# Reading a nanobody's interface with a YlbF family regulator

The target is a YlbF family regulator from Halanaerobium, possibly one domain of it. Its site is mostly helical, with hydrophobic side chains among glutamates and glutamines.

Target sequence: MSKISEKAQELGQLLINSEEYLKMEKAEESLENDEKAVEMLNNFEEKQQEFANDRSNQELRTELQSLQKEMLKNDKINNYFQTQQQFGKLMDTINHEISHILNPDQGCCSSDEGCCS

Starting nanobody: QVQLVESGGGLVQVGGSLRLSCVVSGSTRRFQDMGWYRQAPGKRREMVADINFLGITDYAGSVKGRFTISRDNAKKTSYLQMNNVKPEDTGVYYCRLGYGVAYWGQGTQVTVSS

Modelled complex:
Amino acid sequence: MSKISEKAQELGQLLINSEEYLKMEKAEESLENDEKAVEMLNNFEEKQQEFANDRSNQELRTELQSLQKEMLKNDKINNYFQTQQQFGKLMDTINHEISHILNPDQGCCSSDEGCCS
Amino acid sequence: QVQLVESGGGLVQVGGSLRLSCVVSGSTRRFQDMGWYRQAPGKRREMVADINFLGITDYAGSVKGRFTISRDNAKKTSYLQMNNVKPEDTGVYYCRLGYGVAYWGQGTQVTVSS
């Protein structure tokens, strides 16, 4: 296993044990066990596929917008959405750190790669 | 082990249509974000379409109005309907699952010919 691969595995273990990941996992489980919430999501998916086949249908468009608003009022759906956003911010931080190192033209060095170590 | 399998690629005439499918298998979470990316010869992989578990979509400007993403959480499947295809749509199309660091499929070739 390469050094890069070893570090990636170490990072992965930190991520699955993070507060953000564990909260997201628990919120997903709560959502999966809420029959009303799952039914709302399934109903929305059916309508969205119908709209994909008839994009000129204004009644369907309005109905989809209303369903999305109602879904976000559901505590389980909303909670899972919020935990996804928090985990996403953690991942954005990681990507930013890596991107900054790989693209140092705005950071530590003038125009070329790989000089700020 | 999570696996993503794309299907539906192939040869299509300019102005024609294709429907791509991506099936997720293995022990996985049901309500993750899904998407489609593509890579044309000599170019970087680019986003084509994304859809979250609430059905909120986002599209690359070059495909808006022509491509439509949808999903079926019960079947763990995302679909990309490609209409009015153009030569610049030629490339390998990859399915994506997850936020940030994501699972990727092996890709399916789409070739648009005149």

All structures and binding effects here are computed predictions, and none is measured. Numbering runs sequentially along each chain, with no antibody scheme.

Initially, the binder's Phe31 (CDR1) and Phe53 (CDR2) share a patch around target Leu31, Leu41 and Tyr80, while its framework meets target Glu45, Gln49, Ala52 and Arg55.

## 1. Positions 33 and 53

What follows from changing the binder's aspartate 33 to leucine and phenylalanine 53 to tyrosine? Predicted affinity is lower. Position 33 has little contact to lose. Tyr53 hydrogen-bonds to target Glu45 but leaves Leu31, Ile77, Tyr80 and Gln84 as the binder shifts. Its hydroxyl may suit this greasy patch poorly.

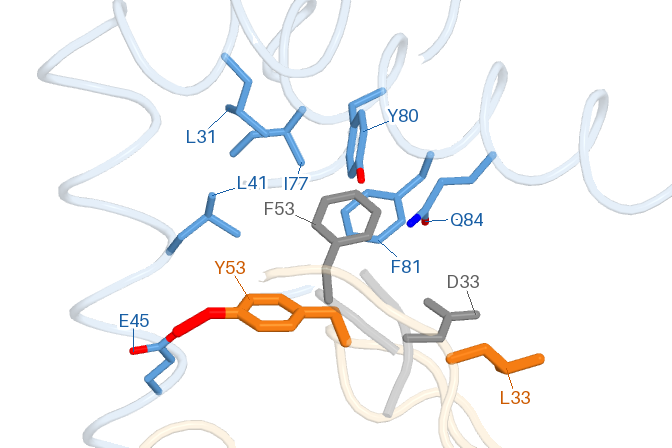
Phenylalanine 53 to tyrosine and aspartate 33 to leucine, with old side chains gray, new ones orange, and target residues, including Glu45, blue. The close-ups each come from a single predicted structure, whose polar contacts are dashed; only those that persist from model to model count as bonds in the text.

## 2. Position 53

What about phenylalanine 53 to isoleucine alone? This lowers predicted affinity. Of the ring's target partners, only Tyr80 remains, suggesting that size and shape matter alongside hydrophobicity.

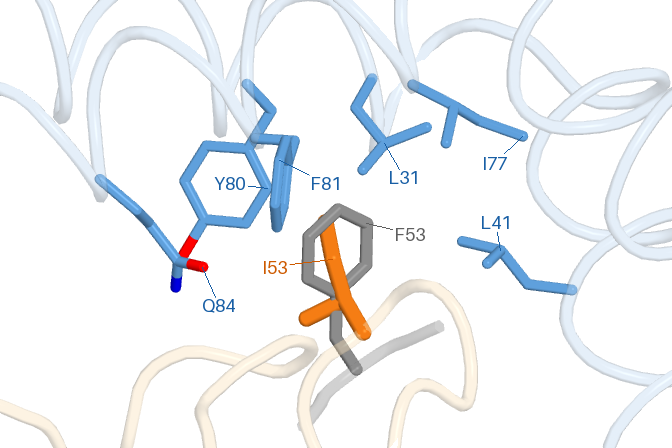
Phenylalanine 53 to isoleucine, with target Tyr80 and Phe81.

## 3. Positions 30 and 51

How do arginine 30 to asparagine and isoleucine 51 to leucine fare? Predicted affinity is far lower. The candidate cannot be placed reliably, and since both original residues only graze the target, their contacts do not explain the loss.

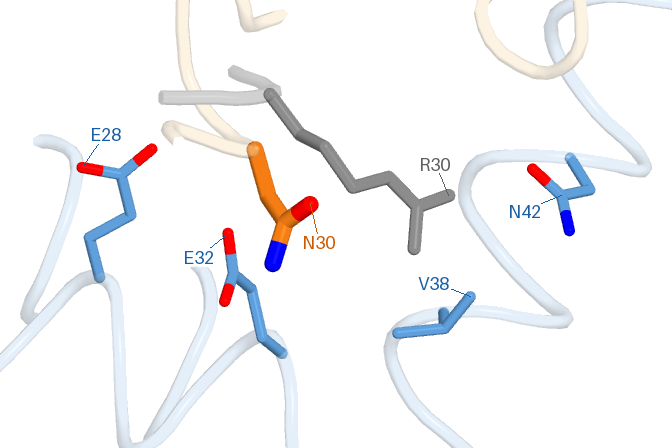
Arginine 30 to asparagine, overlaid on the earlier pose, near target Glu28 and Glu32.

## 4. Positions 30 and 56

What if we change arginine 30 to proline and isoleucine 56 to methionine? Predicted affinity is higher, and both edits carry forward. Glancing contacts give way to packing, Pro30 against target Glu28 and Met56 against target Leu72. Either could be responsible.

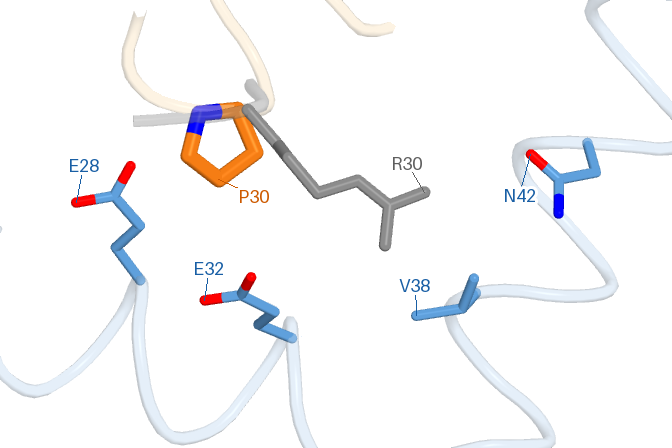
Arginine 30 to proline, beside target Glu28 and Glu32.

## 5. Position 53

What does phenylalanine 53 to asparagine do to this new design? It leaves predicted affinity far lower. No dependable binding arrangement emerges. A small polar amide probably cannot replace a ring resting against target Leu41, Ile77, Tyr80 and Phe81.

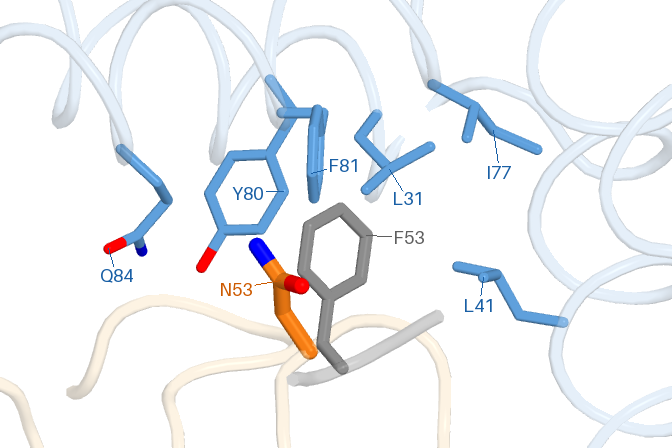
Phenylalanine 53 to asparagine, with target Leu41, Ile77 and Tyr80.

## 6. Position 100

In CDR3, what comes of glycine 100 to tyrosine? Predicted affinity rises, and the edit stays. Glycine merely brushes target Met91, whereas tyrosine lies against Gly88 and Met91 and hydrogen-bonds to Asp92 and the Gly88 backbone. This added surface apparently outweighs contacts lost in the other binder loops.

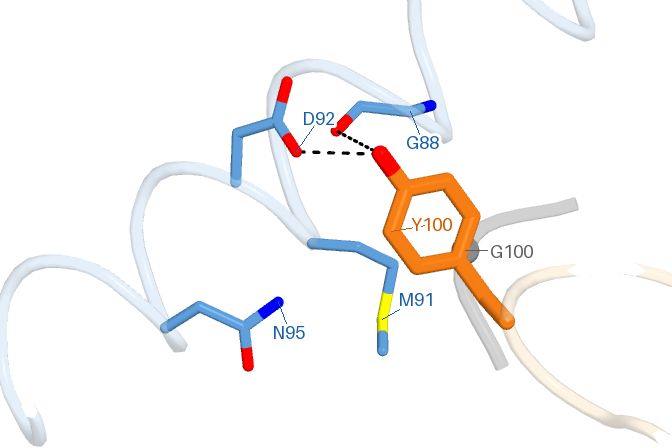
Glycine 100 to tyrosine, with target Gly88, Met91 and Asp92.

## 7. Positions 54 and 100

Where do leucine 54 to isoleucine and tyrosine 100 to phenylalanine take us? To higher predicted affinity, making this the best design so far. Ile54 keeps leucine's contacts with target Gln68, Leu72 and Phe81. Phe100 gives up the hydrogen bonds but adds target Met24 and Phe87. Hydrophobic packing may compensate, though neither edit is isolated.

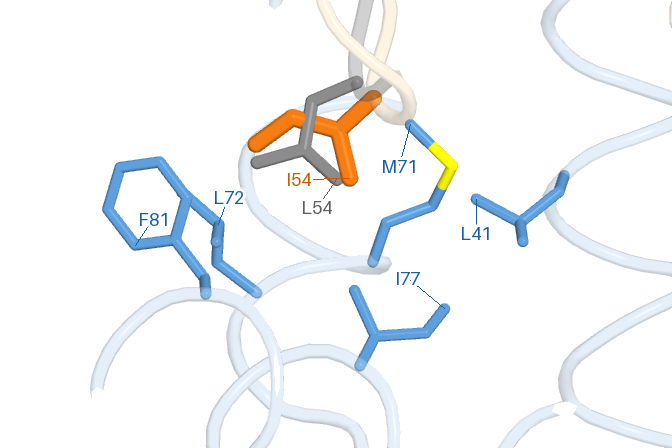
Leucine 54 to isoleucine, near target Leu72 and Phe81.

## 8. Positions 29, 30 and 55

How about arginine 29 to glutamine, proline 30 to asparagine and glycine 55 to histidine? Predicted affinity falls sharply. Position 29 loses its salt bridge to target Glu28 and hydrogen bond to Tyr21. Asn30 and His55 find hydrogen bonds, but glycine's backbone bond to target Gln48 disappears. Lost charge pairing and added bulk are both plausible causes.

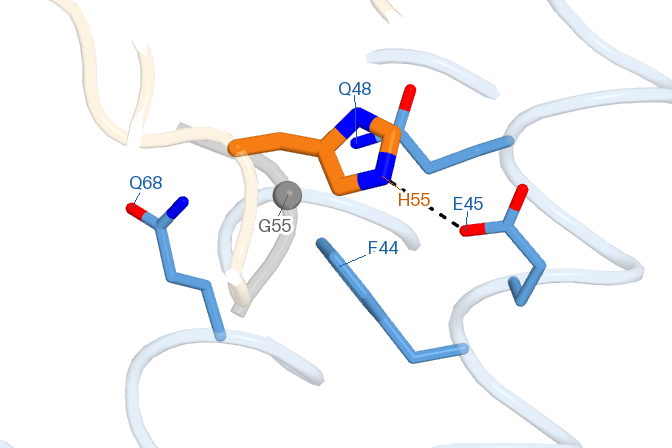
Glycine 55 to histidine, among target Phe44, Glu45 and Gln48.

## 9. Positions 28, 30 and 100

What happens with threonine 28 to valine, proline 30 to lysine and phenylalanine 100 to tryptophan? The candidate has higher predicted affinity, and all three edits are kept. Lys30 adds a salt bridge to target Glu32 and a backbone hydrogen bond to Glu28, a plausible benefit. Trp100 keeps target Met91 and trades its other partners for Asp92. Position 28 makes no lasting contact either way.

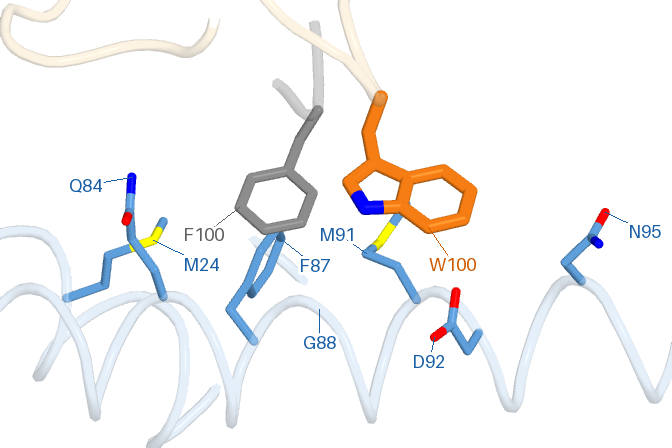
Phenylalanine 100 to tryptophan, near target Met91 and Asp92.

## 10. Position 102

Does alanine 102 to serine matter? Predicted affinity is about the same, so alanine stays. Neither side chain engages the target steadily, and Trp100's added packing on target Phe87 and Gly88 brings no evident benefit.

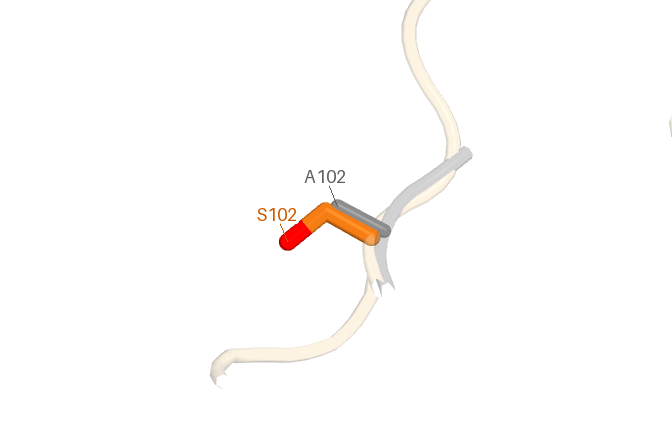
Alanine 102 to serine, with no target residue near enough to draw.

## 11. Positions 99 and 100

What of tyrosine 99 to glutamate with tryptophan 100 to tyrosine? Predicted affinity hardly moves, and neither is adopted. Position 99 has no stable partner before or after. Tyr100 keeps target Met91 and exchanges Asp92 for Phe87 and Gly88, seemingly an even trade.

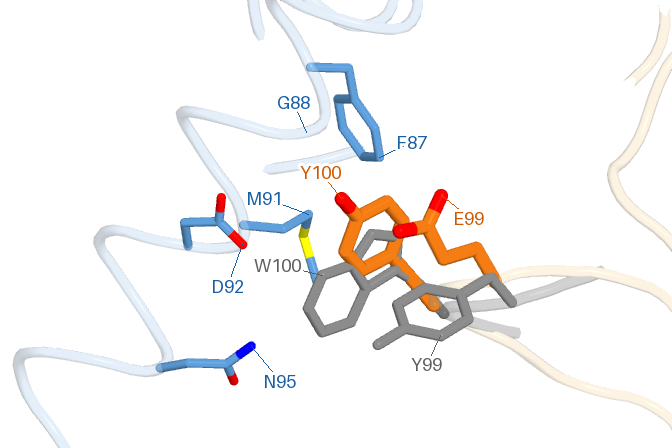
Tryptophan 100 to tyrosine and tyrosine 99 to glutamate, with target Phe87 and Met91.

## 12. Positions 30, 54 and 56

How do lysine 30 to arginine, isoleucine 54 to leucine and methionine 56 to isoleucine compare? Together they lower predicted affinity. Leu54 preserves its position's contacts, but Arg30 lacks the salt bridge to target Glu32, and Ile56 loses target Phe81. Those losses may account for the decline.

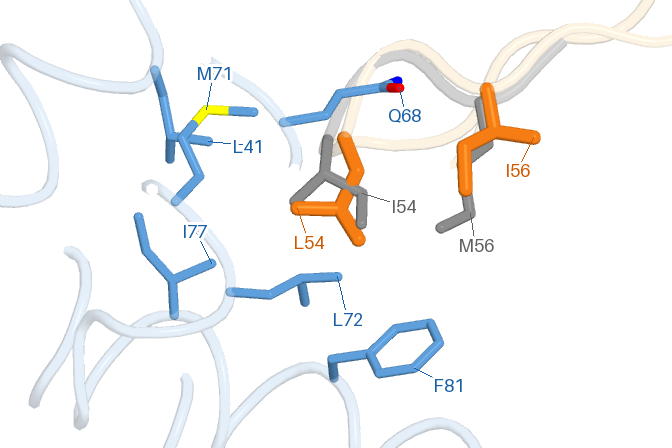
Isoleucine 54 to leucine and methionine 56 to isoleucine, near target Leu72 and Phe81.

## 13. Positions 100 and 102

What if tryptophan 100 to tyrosine accompanies alanine 102 to serine? Predicted affinity is essentially unchanged, and the best design so far stands. Tyr100 covers target Phe87, Gly88 and Met91 and bonds to the Gly88 backbone, perhaps offsetting lost Asp92 packing. Ser102 finds no steady partner.

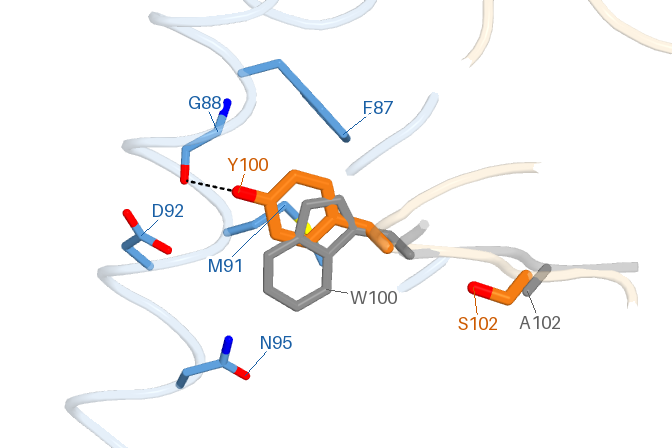
Tryptophan 100 to tyrosine and alanine 102 to serine, with target Gly88 and Met91.

## 14. Position 54

How does the design respond to isoleucine 54 to arginine? With far lower predicted affinity. Arginine still touches target Leu72 and Phe81 and adds Ile77, but the backbone bond to Gln68 is gone, and neighboring binder residues lose packing. Placing a charge among hydrophobic side chains is probably costly.

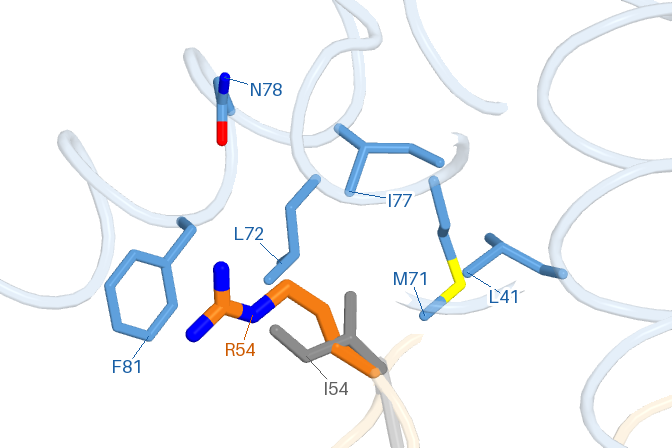
Isoleucine 54 to arginine, among target Leu72, Ile77 and Phe81.

## 15. Positions 30, 33 and 52

What results from lysine 30 to arginine, aspartate 33 to asparagine and asparagine 52 to aspartate? Predicted affinity drops. Here Arg30 retains the salt bridge to target Glu32, and the other two positions have little contact before or after. Binder Met56 leaves target Phe81, but the contacts offer no clear explanation.

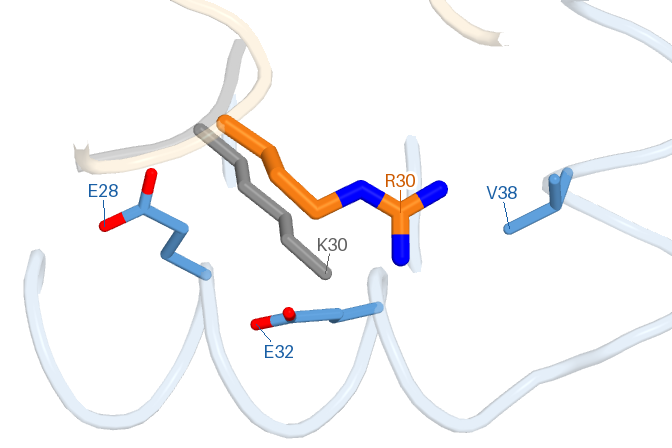
Lysine 30 to arginine, beside target Glu28 and Glu32.

## 16. Positions 55 and 56

And glycine 55 to lysine with methionine 56 to glycine? Predicted affinity is much lower. Lys55 takes over methionine's contact with target Phe81, but the backbone bond to Gln48 vanishes, and binder Phe53 loses target Leu31 and Ile77. The loop may need glycine at 55 to sit properly.

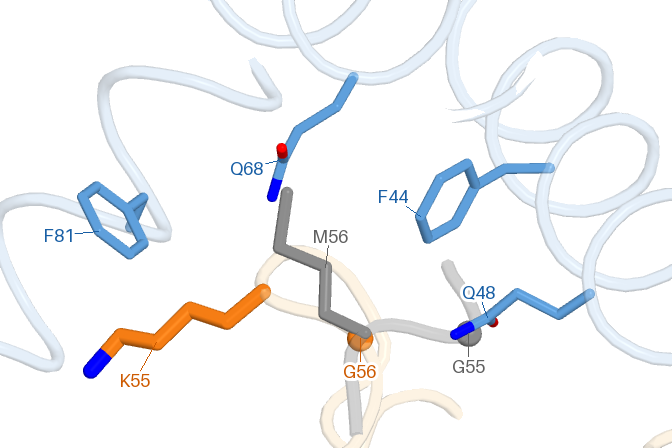
Glycine 55 to lysine and methionine 56 to glycine, with the old binder overlaid on the new pose, near target Gln48 and Phe81.

## 17. Positions 31 and 53

What do phenylalanine 31 to isoleucine and phenylalanine 53 to aspartate bring? Far lower predicted affinity. Both rings on the patch around target Leu41 and Tyr80 are removed, and the candidate's placement becomes uncertain. Editing position 53 alone can do that, so Phe31's share is unknown.

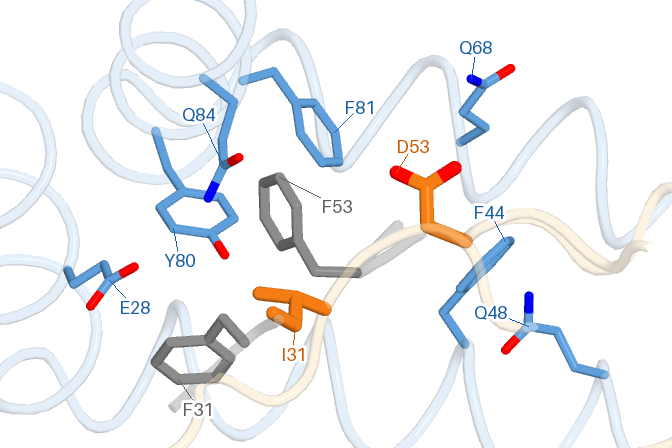
Phenylalanine 31 to isoleucine and phenylalanine 53 to aspartate, with target Tyr80 and Phe81.

## 18. Position 100

What does tryptophan 100 to tyrosine do by itself? Predicted affinity stays about level, and tryptophan remains. Both rings meet target Met91, while tyrosine adds Gly88 and replaces packing on Asp92 with a hydrogen bond. Either aromatic appears to serve.

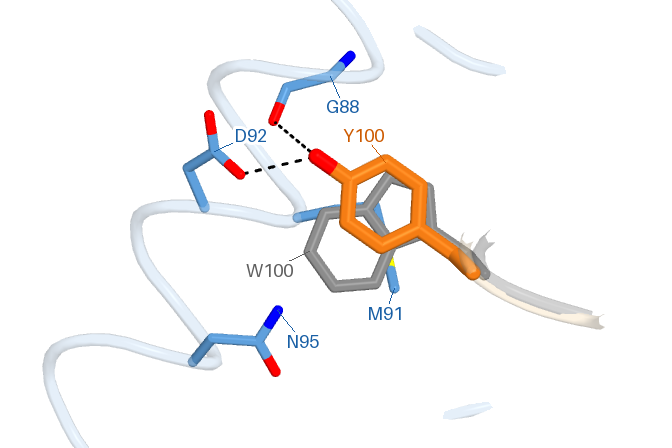
Tryptophan 100 to tyrosine, with target Gly88, Met91 and Asp92.

## What the target asks of a binder

Candidate 9 is the best overall, with far higher predicted affinity than the start. It carries Val28, Lys30, Ile54, Met56 and Trp100.

Final sequence: QVQLVESGGGLVQVGGSLRLSCVVSGSVRKFQDMGWYRQAPGKRREMVADINFIGMTDYAGSVKGRFTISRDNAKKTSYLQMNNVKPEDTGVYYCRLGYWVAYWGQGTQVTVSS

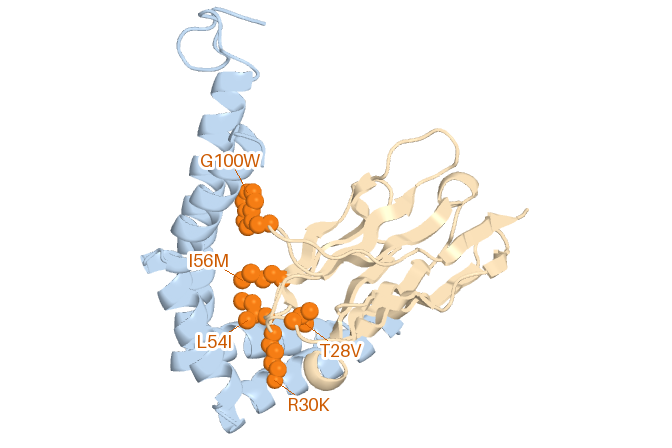
The final complex, with the target pale blue, the binder pale orange, and side chains changed from the start as orange spheres.

The predictions favor a hydrophobic center, with binder Phe53 and Phe31 on target Leu31, Leu41 and Tyr80, and nonpolar Ile54 and Met56 beside target Phe81. They also favor an aromatic at binder position 100 against target Met91.

Support for other features comes only from combined edits: binder Arg29 and Lys30 pairing with target Glu28 and Glu32, and binder Gly55 bonding through its backbone to target Gln48. The framework contacts go untested.

The predictions most clearly disfavor replacing Phe53, even with isoleucine, and putting arginine at 54. Less certainly, they argue against bulk at 55 and against removing the positive charge at 29.